# Nanobody substitutions against a VRR-NUC domain-containing protein

The target, from a VRR-NUC domain-containing protein: MTTPEGQNTLFLKQACKKLGITAFKLGFEGTVGAPDWLLMRDGRHILIELKAKKGRLSPQQQRMIRTLEDEGAFEVFVCHDTDSIKTAICWGLFGGVNVTRDL

The starting nanobody, numbered sequentially along its chain: QVQLQESGGGLVQAGGSLRLSCTTSGRGSGRLHVSWFRQAPGEEREFVGAIMWVGGRTYYADSVKGRFTISRDNAKNTFYLQMNSLKTEDTAVYYCAAQQYAVNLPKPENMDYWGQGTQVTVSS

The two are predicted to dock like this:
């Protein structure tokens, strides 16, 4: 039995493979609060933090996301389920086109 | 903590234009992903469009694409919904809503904060 967060990770990885998205699991050496995933496609990139449905961002995660947005201009999506992962992919990497209908 | 206030609603003839404003305030309000929704009497709230905090990319429901434009002015902490070529079916209470960090599906239940709404009435 996998956790809800583990199920979201599997969905994300499978979706990226199917859609031709390059995905890397992230960690920032010496720093806490990094988003979980970097997704890239055709000159666009987004960051994804995966949380369980009722999971909240820690203060460290909130500060890291703020820094990434303000200083790095990164688009950061916090995803709680497969539907929010689909939205992040469609909006962030495909200009809002729903490419996830058959996932 | 985050507060949203809509303004600019009113009565307008079909074919006309109207600009709505959503002024944001409170801690964390400088990095909001803002969406506009609308609700006609007896109907559920309907997604209209959204603007991402980073990059300013915008997304629209098919029913308004090409007629409505979302923009923001960071200096004024304000988001705008420019509505052109208005139709009587655009009549509704318009709401701005926000997600602080995440973008889920553009459904009302996924929004973290809501404004109070502003009435737009399009007469024929």

All structures and binding outcomes here are computer predictions, not measurements.

## The binding loops and the target surface from Leu57 to Ser84

The first candidate carries p.Ala102Leu in the binder's third complementarity-determining region (CDR3), where alanine rests against Val78 on a target strand. It ranks about the same, so the starting nanobody remains the working design. Leucine contacts target Phe77 and forms a backbone hydrogen bond with Val78, while binder Val103 shifts from Phe77 to Val78. The neighbours may simply be trading contacts.

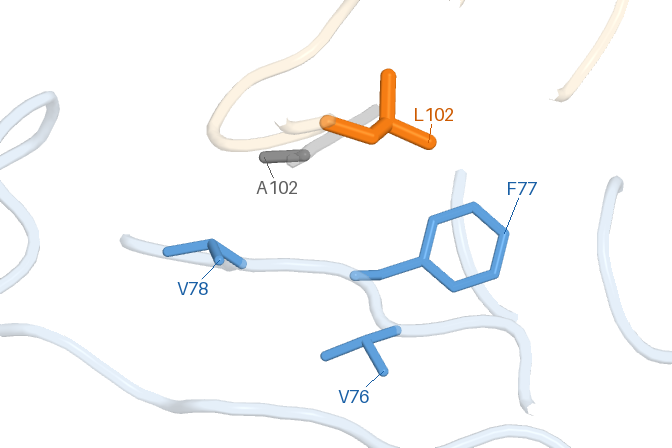
Binder p.Ala102Leu, with the old side chain gray, the new one orange, and target Val76, Phe77 and Val78 blue. Throughout, dashed lines are the polar contacts of just the one model drawn; the text follows the consensus of the predictions, so the two can differ.

In CDR2, p.Val54Phe enlarges a residue nestled among target Glu69, Ala73, Phe74 and Glu75. This candidate is predicted to bind worse. It cannot be placed reliably on the target, so the reason is a guess: a site that accommodates valine may lack room for an aromatic ring.

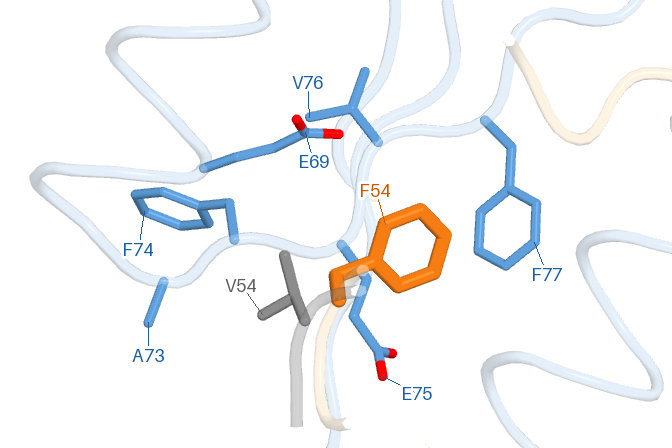
Binder p.Val54Phe beside target Glu69, Ala73, Phe74 and Glu75.

Back in CDR3, p.Asn104Leu replaces an amide that lies against Ser84 on a target helix. The ranking is essentially unchanged. Leucine touches target Val78 instead, apparently exchanging one contact for another of similar worth.

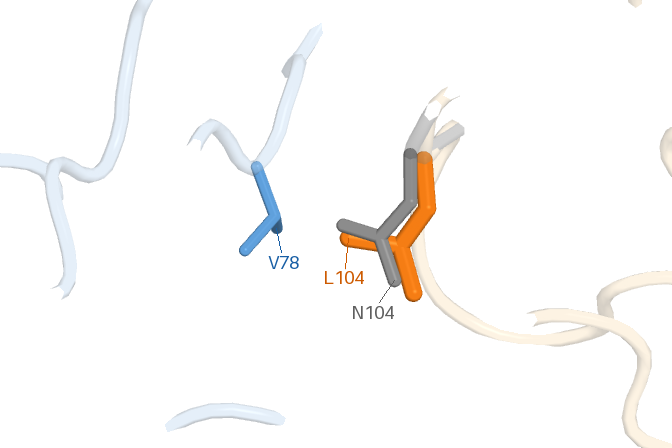
Binder p.Asn104Leu near target Val78, with the old binder overlaid on the new pose.

The CDR1 substitution p.Arg31Asp reverses the charge of a residue that forms salt bridges with target Glu69 and Asp70 while lying against the like-charged Arg66. The result is a predicted loss. No dependable pose emerges, but aspartate would plausibly be repelled by the two acidic residues.

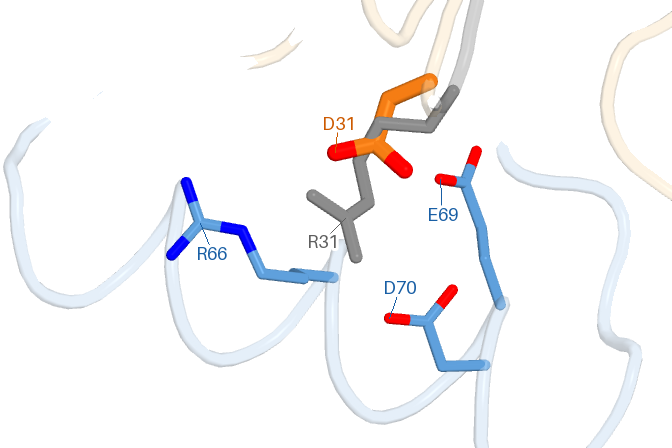
Binder p.Arg31Asp overlaid on the earlier pose, with target Arg66, Glu69 and Asp70.

Next, p.Arg31Glu + p.Tyr101Asp changes that same arginine along with the CDR3 tyrosine that covers target Leu57, Gln62 and Ile65. The pair ranks worse, and its placement is uncertain. Charge repulsion and loss of the aromatic surface are both reasonable explanations, and this candidate cannot separate them.

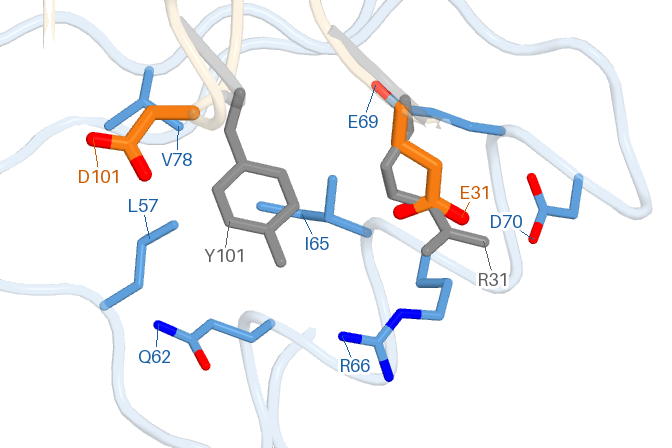
Binder p.Arg31Glu + p.Tyr101Asp overlaid on the earlier pose, with target Leu57, Gln62, Ile65, Glu69 and Asp70.

With p.Ala102Ile, a branched side chain replaces the methyl group beside target Val78. Predicted binding stays about level. Isoleucine reaches target Phe77 and Trp91 and bonds to Val78 backbone to backbone, but binder Val103 leaves Phe77 and binder Tyr101 exchanges target Gln62 for Val78. As with leucine, the changes seem to cancel.

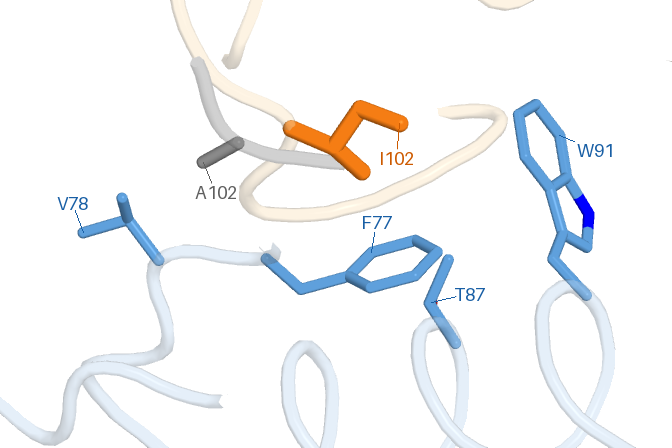
Binder p.Ala102Ile beside target Phe77, Val78, Thr87 and Trp91.

The substitution p.Arg31Ser puts a small, neutral residue in place of the arginine paired with target Glu69 and Asp70. There is no clear predicted gain or loss. Serine only grazes target Arg66, while binder Tyr101 now contacts that arginine and binder Asn110 hydrogen-bonds to target Lys54. The salt bridges appear dispensable, perhaps because repulsion from Arg66 disappears with them.

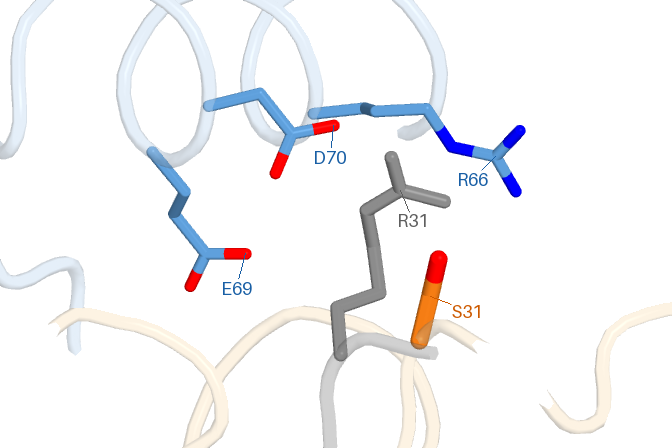
Binder p.Arg31Ser facing target Arg66, Glu69 and Asp70.

## Around target Phe77 and Trp91

In p.Val103Thr, a hydroxyl replaces one methyl of the CDR3 valine that touches target Phe77 and Trp91. The candidate ranks worse and has no trustworthy pose. Because valine and threonine are nearly the same shape, polarity is the likely cause: burying a hydroxyl without a hydrogen-bond partner is costly.

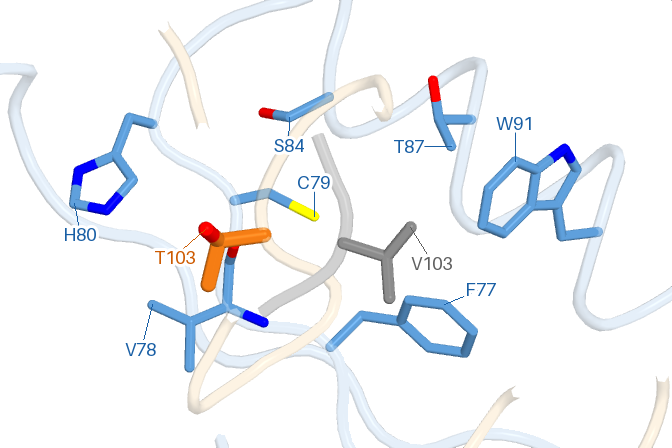
Binder p.Val103Thr overlaid on the earlier pose, with target Phe77, Val78 and Trp91.

The CDR2 substitution p.Tyr59Phe removes the hydroxyl from a residue that lies against target Trp91 and Gly96 and hydrogen-bonds to the Trp91 backbone. It is predicted to bind about as well as the working design. The ring keeps its packing and adds target Gly95, while binder Arg57 moves its hydrogen bond from the backbone of target Gly92 to that of Trp91. The hydroxyl therefore looks optional.

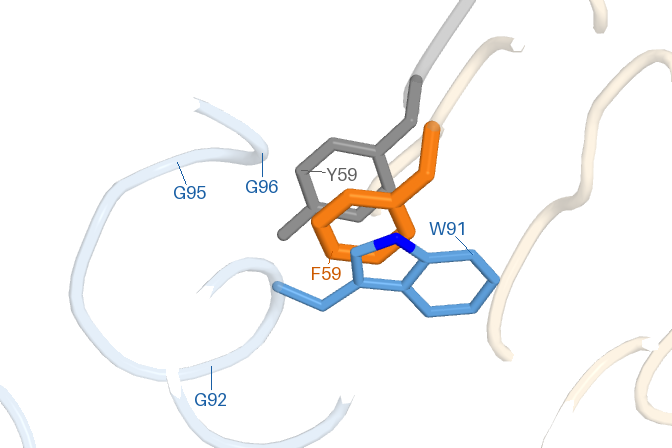
Binder p.Tyr59Phe beside target Trp91, Gly92, Gly95 and Gly96.

Two CDR3 residues change in p.Gln100Arg + p.Ala102Pro: the glutamine has no consistent target contact, and the alanine touches target Val78. Together they give a predicted loss, with no reliable structure to inspect. Proline restricts the backbone and lacks an amide hydrogen, so it could disturb pairing with the target strand, but the added arginine may also be responsible.

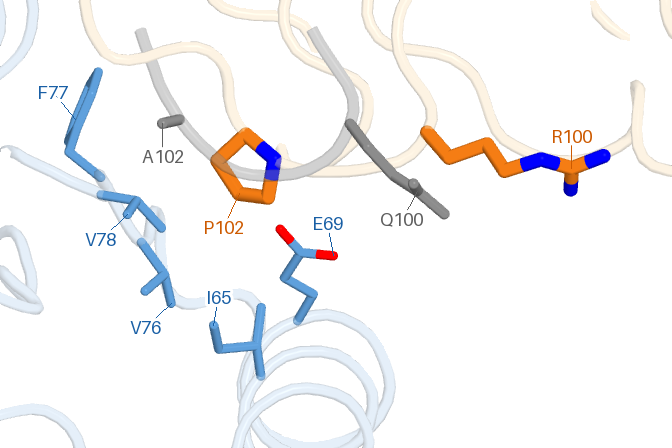
Binder p.Gln100Arg + p.Ala102Pro near target Ile65, Glu69, Phe77 and Val78.

## The target helices flanking the Val78 strand

With p.Arg31Thr, another neutral residue replaces the arginine that bridges to target Glu69 and Asp70. This one is predicted to bind worse, and its pose is unresolved. Lost charge cannot be the whole explanation, since serine is tolerated. Threonine's branching close to the backbone might disturb CDR1, though no contacts are available to support that idea.

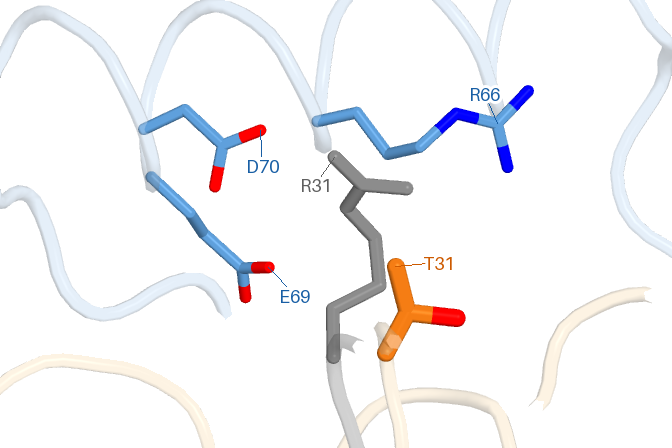
Binder p.Arg31Thr facing target Arg66, Glu69 and Asp70.

The substitution p.Asn104Val places a compact hydrophobic residue where asparagine meets target Ser84. It ranks better and becomes the working design. Valine keeps that contact and adds target Phe77, Thr87 and Ala88, although binder Val103 lets go of Phe77. Its short, branched shape seems to fit between strand and helix in a way that the longer leucine does not.

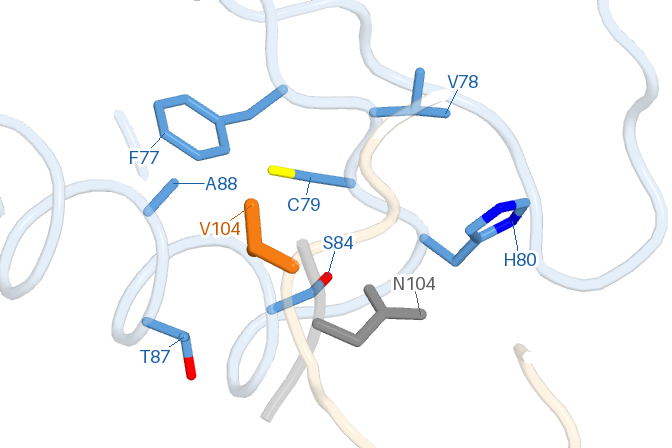
Binder p.Asn104Val among target Phe77, Ser84, Thr87 and Ala88.

On this background, p.Pro106Ala removes the CDR3 proline ring that leans on target Trp91. The ranking hardly moves, and proline stays. Alanine makes only glancing contact with Trp91, but binder Met52 gains packing against target Phe77 and binder Tyr59 a hydrogen bond to target Glu75, which may compensate.

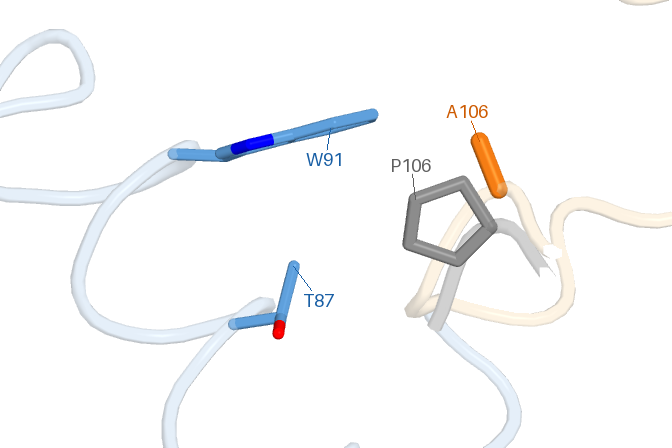
Binder p.Pro106Ala beside target Thr87 and Trp91.

Next, p.Tyr101Phe takes the hydroxyl off a residue that covers target Leu57, Gln62 and Ile65 and, in the working design, hydrogen-bonds to target Arg66. A predicted gain follows, and Phe101 is carried forward with Val104. Phenylalanine keeps the packing and now rests against Arg66, while binder Val104 gains a backbone hydrogen bond with target Val78 and loses touch with Ser84. The site seems to value the ring over the hydroxyl, whose removal may let CDR3 settle along the strand.

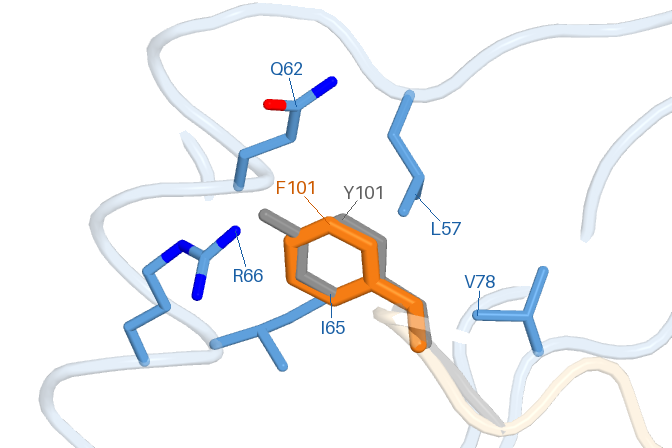
Binder p.Tyr101Phe among target Leu57, Gln62, Ile65 and Arg66.

The substitution p.Ala102Ile returns in this new setting, where alanine shares a backbone hydrogen bond with target Val78. Here it ranks worse, so alanine is retained. Isoleucine preserves the bond and touches target Phe77, but binder Val103 loses its contacts with target Val78 and His80. Bulk that is tolerated in the starting loop may now displace a neighbour at greater cost.

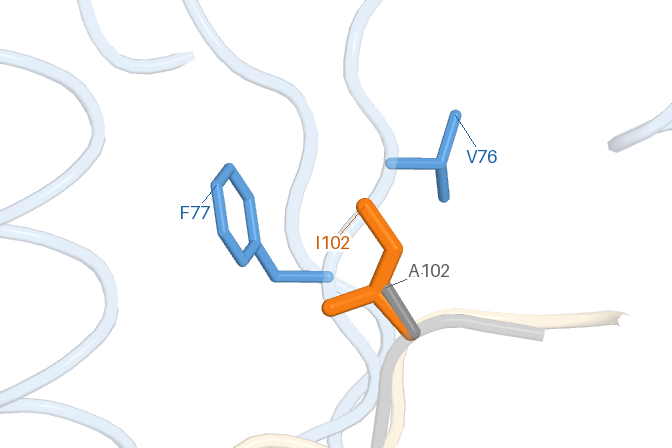
Binder p.Ala102Ile beside target Val76 and Phe77.

## The target's acidic pair and His80 loop

In CDR2, p.Trp53Arg puts a positive charge where tryptophan lies against target Glu69 and Asp70. Predicted binding is about the same, and the working design keeps tryptophan. Arginine forms salt bridges with both acids, and binder His33 gains a hydrogen bond to Glu69. These may only repay the lost ring packing and the cost of stripping water from charged groups.

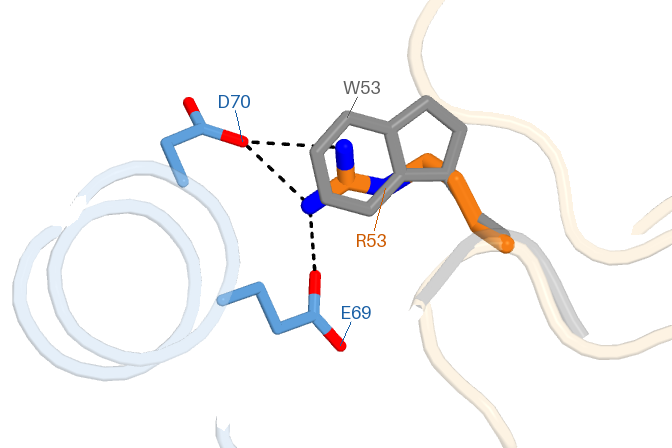
Binder p.Trp53Arg facing target Glu69 and Asp70.

The candidate p.Trp53Arg + p.Val104Asn replaces that tryptophan again, along with the valine that contacts target Phe77, Thr87, Ala88 and Trp91 and bonds to the Val78 backbone. It ranks far better and becomes the working design. Arg53 pairs with target Glu69 and Asp70 as before. Asn104 keeps the backbone bond and adds hydrogen bonds to target Ser84 and to both the backbone and side chain of His80. Binder Leu105 gains a backbone hydrogen bond to target Thr87 and packing against Trp91, while losing contact with Asp83.

Since p.Trp53Arg alone changes little, restoring asparagine makes the difference on this background, probably through its hydrogen-bond network. Yet valine outranks asparagine in the starting nanobody, so the benefit appears to depend on binder Phe101, Arg53 or both.

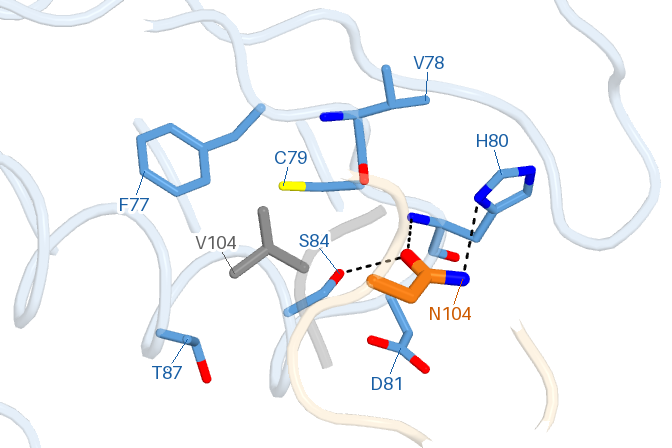
Binder p.Val104Asn among target Val78, His80, Ser84 and Thr87.

## The interface as a whole

The best design overall differs from the start by p.Trp53Arg + p.Tyr101Phe. It is predicted to bind far better, and its interface is modelled with confidence.

Its sequence: QVQLQESGGGLVQAGGSLRLSCTTSGRGSGRLHVSWFRQAPGEEREFVGAIMRVGGRTYYADSVKGRFTISRDNAKNTFYLQMNSLKTEDTAVYYCAAQQFAVNLPKPENMDYWGQGTQVTVSS

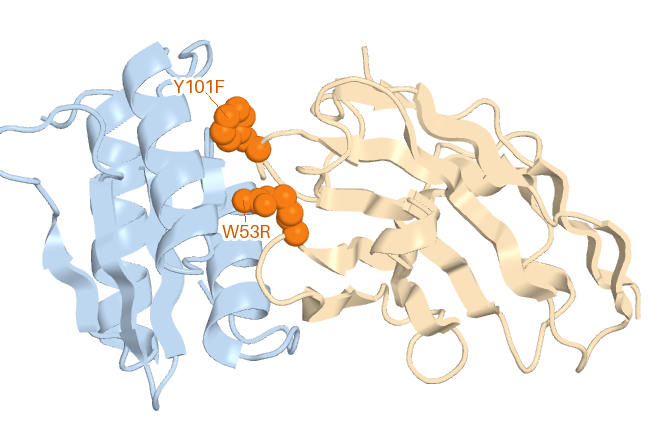
The whole complex, with the target pale blue, the binder pale orange and the side chains that differ from the start as orange spheres.

The predictions favor a binder that covers target Trp91 and Phe77 with nonpolar surface, supplied here by Phe47, Ala50, Met52, Tyr59, Leu105 and Pro106. Beside that patch, CDR3 pairs with the backbone of target Val78. This loop does best with phenylalanine at 101, a small residue at 102 and nonpolar valine at 103. Binder position 104 depends on its setting: valine is favored in the starting sequence, but alongside Arg53 and Phe101 the preference is for an asparagine that bonds to target His80 and Ser84.

Toward the target's acidic residues, the favored design presents positive charge: Arg53 to Glu69 and Asp70, Arg31 to Asp70, Arg57 to Glu75, and Lys107 to Asp81. Salt bridges alone do not guarantee a predicted gain, however. On the binder, the predictions argue against aspartate or threonine at 31, a bulky ring at 54, a hydroxyl at 103, and isoleucine at 102 when Phe101 and Val104 are present.